Target, an HxlR family transcriptional regulator from Alkalibaculum bacchi: MKRMQSELQYGSNAGNRYDFKITQKVLAGKWKNILIWNIHLHKNIRFNKFKKFIPDITTKMLSQELKFLCDHDIVEKTIYNYVPPMVVYSLTERGKSLVPILVAMNQWGIHNKDILENKKES

Starting binder, a nanobody: EVQLLESGGGLVQPGGSLRLSCAASGRTSSIVSMAWFRQAPGKERELVSEIFSGGIKLYADSVKGRFTISRDNSKNTLYLQMNSLKPEDTAVYYCNADVSKKKRTPNYWGQGTLVTVSS

The site on the target is mostly helical. It combines a hydrophobic surface (Trp37, Leu41, Val99, Pro100, Val103) with polar and charged residues, including His40, Glu93, Lys96, Gln107 and, on a loop, Lys43. Residues are numbered sequentially along each chain, not by an antibody scheme. All structures and binding effects here come from computation rather than experiment. Each variant mutates the template, the best binder so far.

Is the Asp98Met variant predicted to bind worse than the starting template?

Result: Yes, it is worse. Asp98, in CDR3, forms salt bridges with the target's Lys43 and Lys96 and also rests against the latter. With methionine, the binder cannot be placed reliably on the target. The likely reason is that a neutral side chain leaves two positive charges without their shared partner.

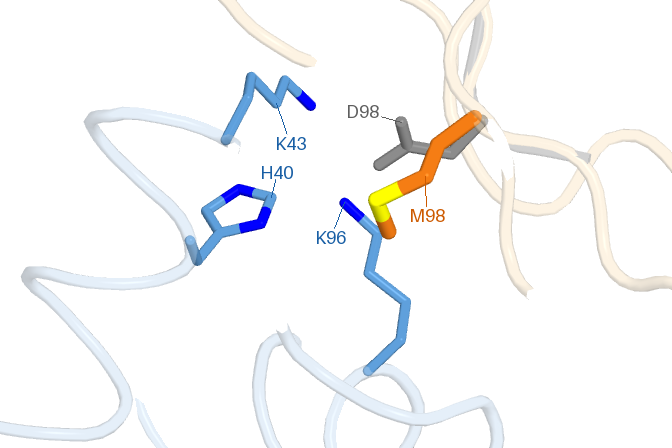
Asp98Met laid onto the template's pose, with the old side chain in gray, the new one in orange and the target's His40, Lys43 and Lys96 in blue. Dashes in these pictures mark polar contacts in a single prediction; only those that persist from model to model count as bonds in the text.

For predicted binding, is Asn96Met an improvement or a regression?

Result: A regression. The binder's Asn96, also in CDR3, hydrogen-bonds to the target's Lys43, whereas the variant has no convincing bound arrangement. Methionine is longer and lacks the amide oxygen, so it probably suits the lysine's charged tip poorly.

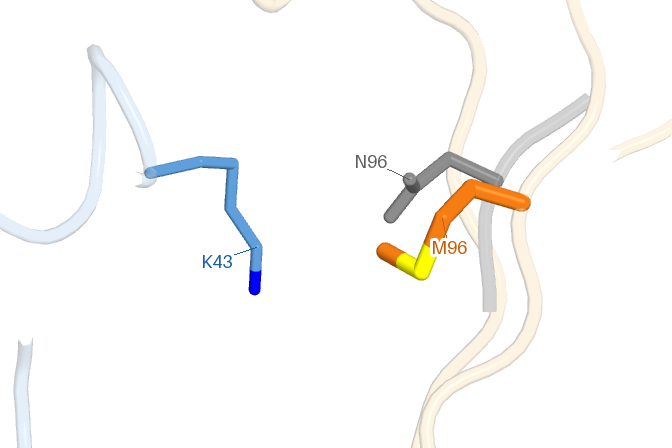
Asn96Met beside the target's Lys43.

Is the Ser33Asp variant expected to be a stronger binder?

Result: No, it is expected to bind about as well. In CDR1, a hydrogen bond to the target's Lys96 becomes a salt bridge. That lysine already pairs with the binder's Glu50 and Asp98, so another carboxylate may add little. The template keeps serine.

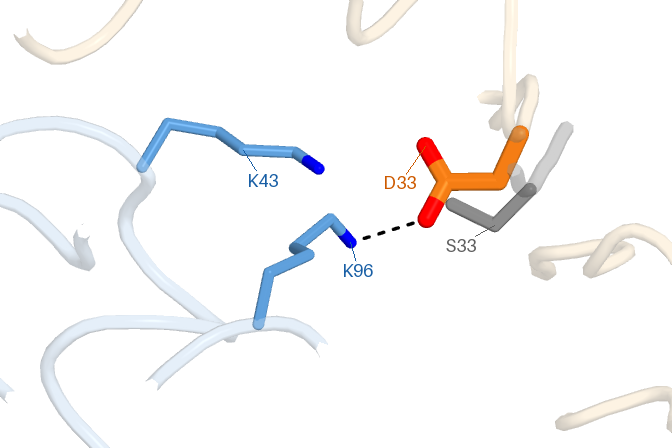
Ser33Asp with the target's Lys43 and Lys96.

Is Glu50Asp bad news for binding?

Result: Yes, predicted binding suffers. Glu50, in CDR2, hydrogen-bonds to the target's His40 and forms a salt bridge with its Lys96. With aspartate, the binder's placement is uncertain. The charge is the same but the side chain is one carbon shorter, which suggests that reach matters here.

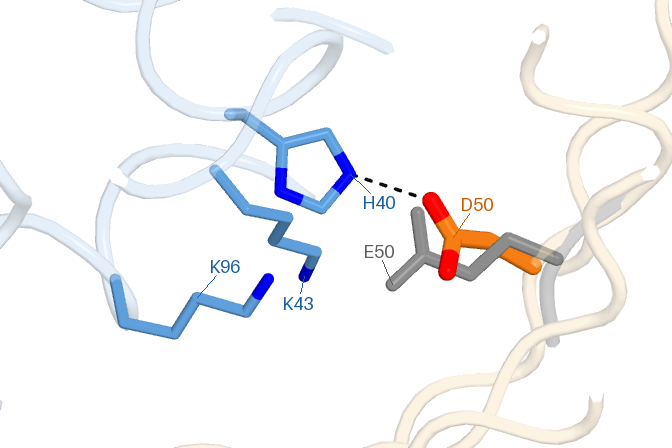
Glu50Asp with the target's His40, Lys43 and Lys96.

Do Asn96His and Asp98Phe together give the target a stronger partner than the template?

Result: No, a weaker one is predicted. The original CDR3 pair engages the target's Lys43, with Asp98 also reaching its Lys96, but the variant yields no dependable complex. Lost charge and the bulk of two rings are plausible causes, though the two mutations' effects cannot be separated.

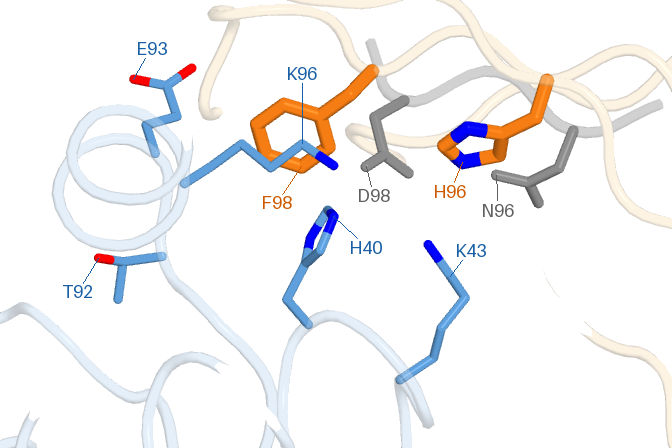
Asn96His and Asp98Phe with the target's His40, Lys43, Thr92, Glu93 and Lys96.

Does combining Lys57Ile with Asn107His favour binding or disfavour it?

Result: It favours predicted binding, and both mutations enter the template. In CDR2, Lys57 only grazes the target's Gln107, while Ile57 hydrogen-bonds to it through the backbone. In CDR3, Asn107 hardly reaches the target's Lys43, while the broader His107 lies against it.

Other CDR3 contacts shift too. Ser100 gains packing against the target's Glu93, and Lys103 gains a backbone hydrogen bond to it. The binder's Thr105 stops packing there and moves its hydrogen bond from the backbone of the target's Leu91 to that of Thr92. The overall fit may be closer, but neither mutation can be credited alone.

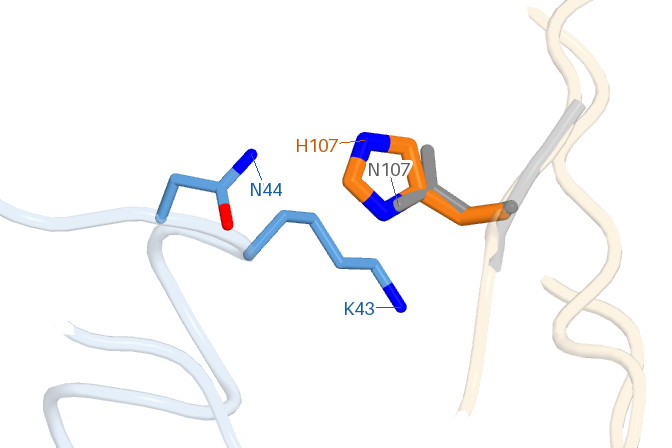
Asn107His with the target's Lys43 and Asn44.

Is the Lys103Gly variant worse at binding than the template?

Result: No, it is predicted to be better, and it becomes the template. Lysine and glycine at this CDR3 position make the same hydrogen bonds to the target's Glu93, using their backbone, so the contacts do not explain the gain. Glycine may let the loop bend more easily, or shedding a positive charge may help near the target's lysines.

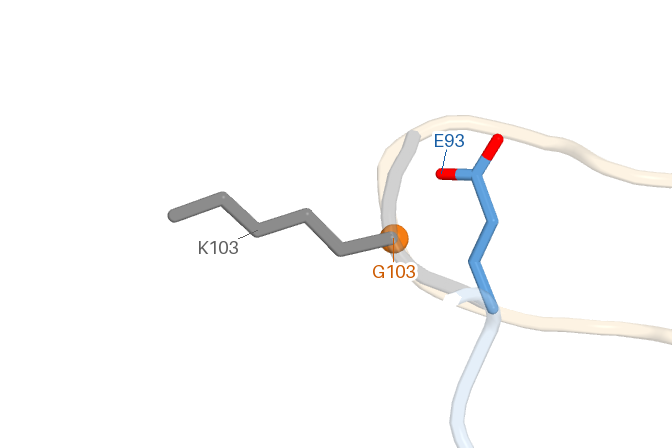
Lys103Gly beside the target's Glu93.

Is Ser100Lys with Thr105His an improvement or a regression?

Result: A large regression in computed binding. In the template's CDR3, Ser100 hydrogen-bonds to and nestles against the target's Glu93, and Thr105 leans on the target's Lys96. No trustworthy binding mode emerges for the variant. Although lysine could in principle pair with the glutamate, both new side chains are larger, and either may crowd this stretch.

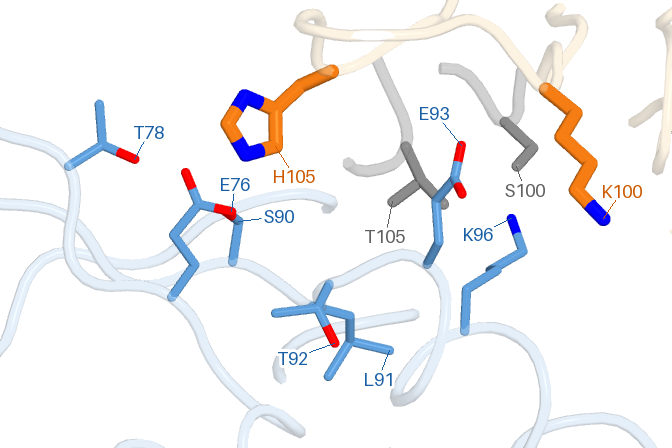
Ser100Lys and Thr105His with target residues including Glu76, Leu91, Glu93 and Lys96.

Is the Met34Leu variant a stronger binder?

Result: No, its modelled binding is about the same. Neither residue at this CDR1 position keeps up a contact with the target, and one hydrophobic side chain probably stands in for the other within the nanobody. Methionine stays.

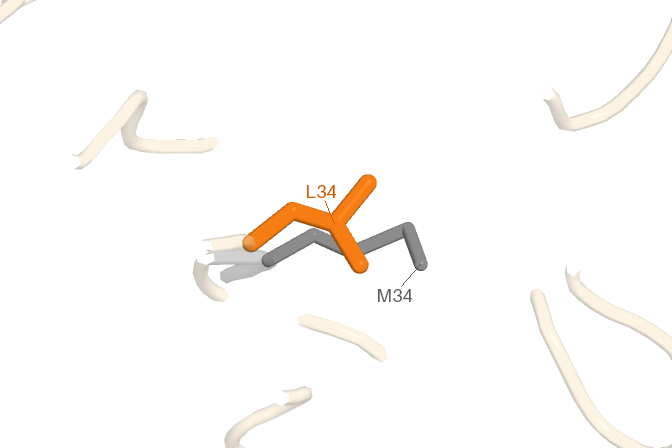
Met34Leu, with no target residue near enough to be drawn.

Does Ile56Glu spell trouble for binding?

Result: Yes, predicted binding suffers badly. Ile56, in CDR2, sits against the target's Pro100 and Val103, while the glutamate variant finds no well-defined position. That nonpolar surface offers a carboxylate no partner, so burying the charge is probably costly.

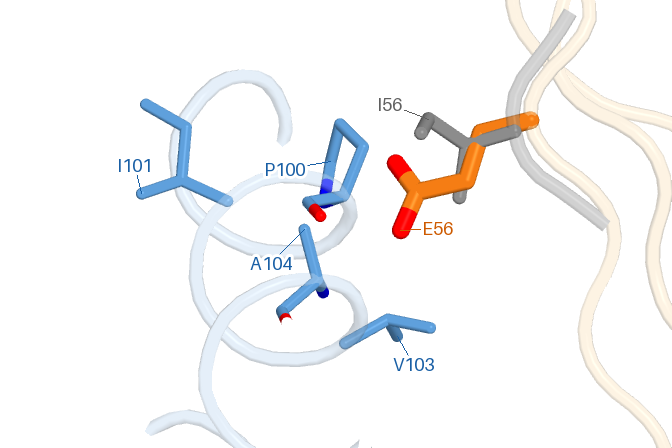
Ile56Glu laid onto the template's pose, with the target's Pro100, Ile101, Val103 and Ala104.

Does Ile56His give the target a stronger partner?

Result: No, a weaker one, by prediction. Histidine keeps isoleucine's contact with the target's Pro100 but not with Val103, and the binder's Ile57 loses its backbone hydrogen bond to the target's Gln107. A flat, polar ring seems to cover this patch less well than a branched hydrocarbon, though it is tolerated better than glutamate.

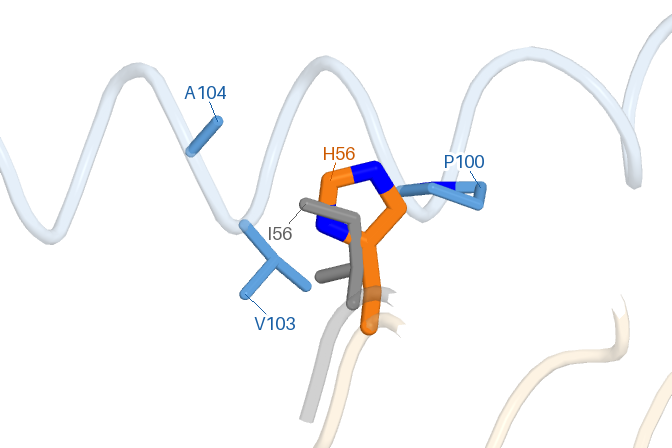
Ile56His with the target's Pro100, Val103 and Ala104.

Does Phe52Met favour binding or disfavour it?

Result: It disfavours computed binding. Both side chains at this CDR2 position touch the target's Val99 and Pro100, so the differences lie elsewhere. The binder's Val32, Ile57 and Leu58 lose contacts with the target's Lys96, Gln107 and Val103, respectively, while framework Glu44 gains a salt bridge with the target's Lys49. The rigid ring may seat the binder in a way that flexible methionine cannot.

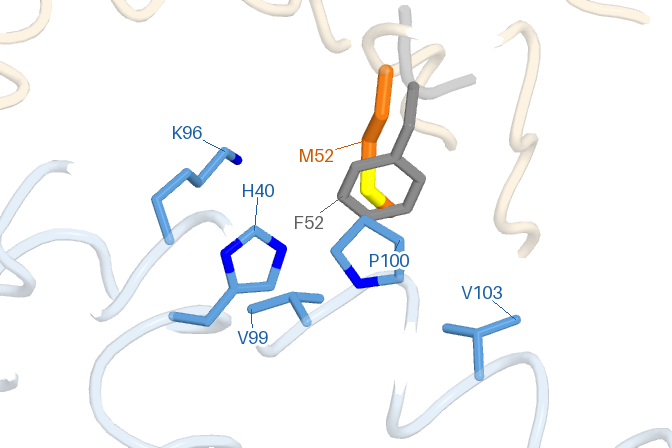
Phe52Met with the target's His40, Lys96, Val99, Pro100 and Val103.

Is the variant carrying Phe52Met and Ile56Val worse at binding than the template?

Result: Yes, it is predicted to be worse. Met52 still meets the target's Val99 and Pro100, and Val56 its Pro100 and Val103. As with Phe52Met alone, the binder's Val32 and Ile57 lose their contacts and Glu44 gains its salt bridge. The binder's Ser100 also stops packing against the target's Glu93. Losing the ring could account for the outcome, leaving valine's own effect unknown.

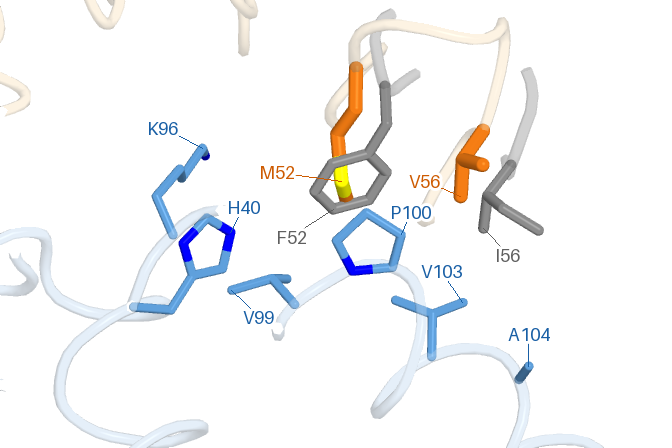
Phe52Met and Ile56Val with target residues including Val99, Pro100 and Val103.

For modelled binding, is Thr105Leu an improvement or a regression?

Result: An improvement, which the template adopts. Threonine at this CDR3 position lies against the target's Lys96, and leucine reaches Glu93 as well. The binder's Phe52 also gains contact with that lysine. Charged side chains have nonpolar stems, which leucine probably covers better. The hydrogen bond from the binder's Ile57 to the target's Gln107 disappears, so a predicted gain does not require it.

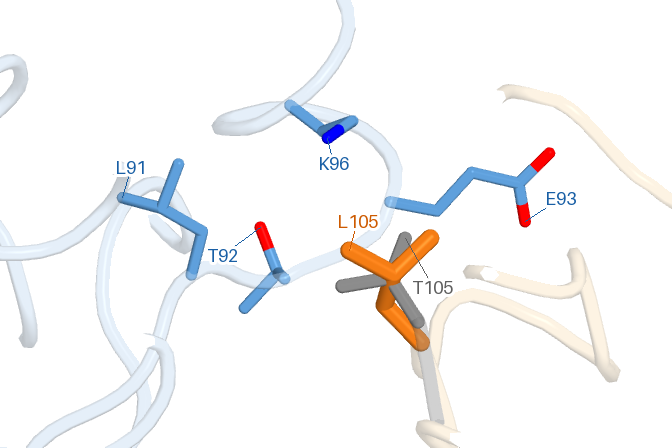
Thr105Leu with the target's Leu91, Thr92, Glu93 and Lys96.

Is the Leu58Phe variant a stronger binder?

Result: Yes, it is predicted to be stronger, and the mutation is kept. In the current template, Leu58 of CDR2 touches the target's Trp37, whereas phenylalanine spans Trp37 and Val103. The binder's Phe52 now reaches that valine too, and Ile57 regains its backbone hydrogen bond to the target's Gln107. The larger aromatic side chain appears to fill the hydrophobic surface more completely.

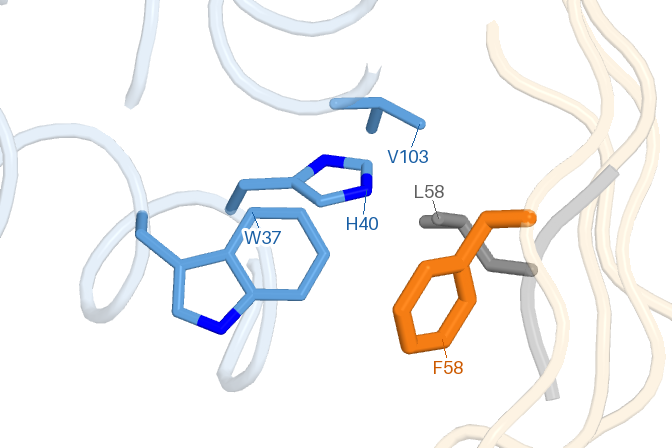
Leu58Phe with the target's Trp37, His40 and Val103.

The best design overall carries Lys57Ile, Leu58Phe, Lys103Gly, Thr105Leu and Asn107His. It is predicted to bind far better than the starting nanobody, and its interface is modelled with confidence.

Final sequence: EVQLLESGGGLVQPGGSLRLSCAASGRTSSIVSMAWFRQAPGKERELVSEIFSGGIIFYADSVKGRFTISRDNSKNTLYLQMNSLKPEDTAVYYCNADVSKKGRLPHYWGQGTLVTVSS

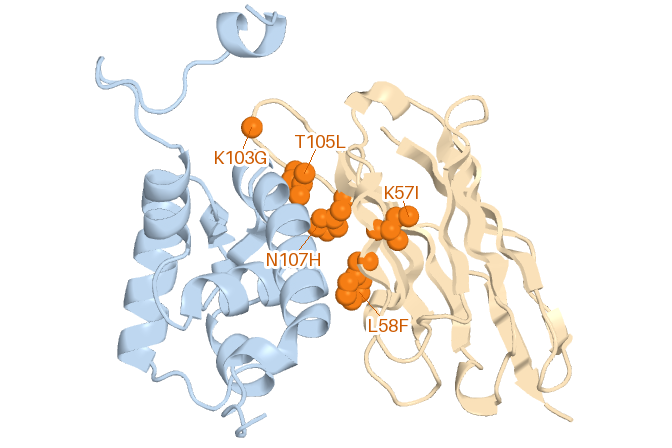
The whole final complex, with the target in pale blue, the binder in pale orange and the side chains that differ from the start as orange spheres.

Against this target, the predictions favour a binder with a polar centre and hydrophobic packing around it. At the centre, the binder's Glu50 and Asp98 supply negative charge for the target's Lys96, and Asp98 and Asn96 engage the target's Lys43. In CDR2, aromatic Phe52 and Phe58 and aliphatic Ile56 cover the target's Trp37, Val99, Pro100 and Val103. Beside the target's Glu93, the favoured CDR3 keeps small, polar Ser100 and has glycine at 103 and leucine at 105. The binder's Ile57 and His107 are supported only as a pair.

The predictions argue against shortening the acid at binder position 50, putting methionine at 52, 96 or 98, or placing a charged or polar side chain at 56. They also disfavour paired rings at 96 and 98, and lysine at 100 combined with histidine at 105.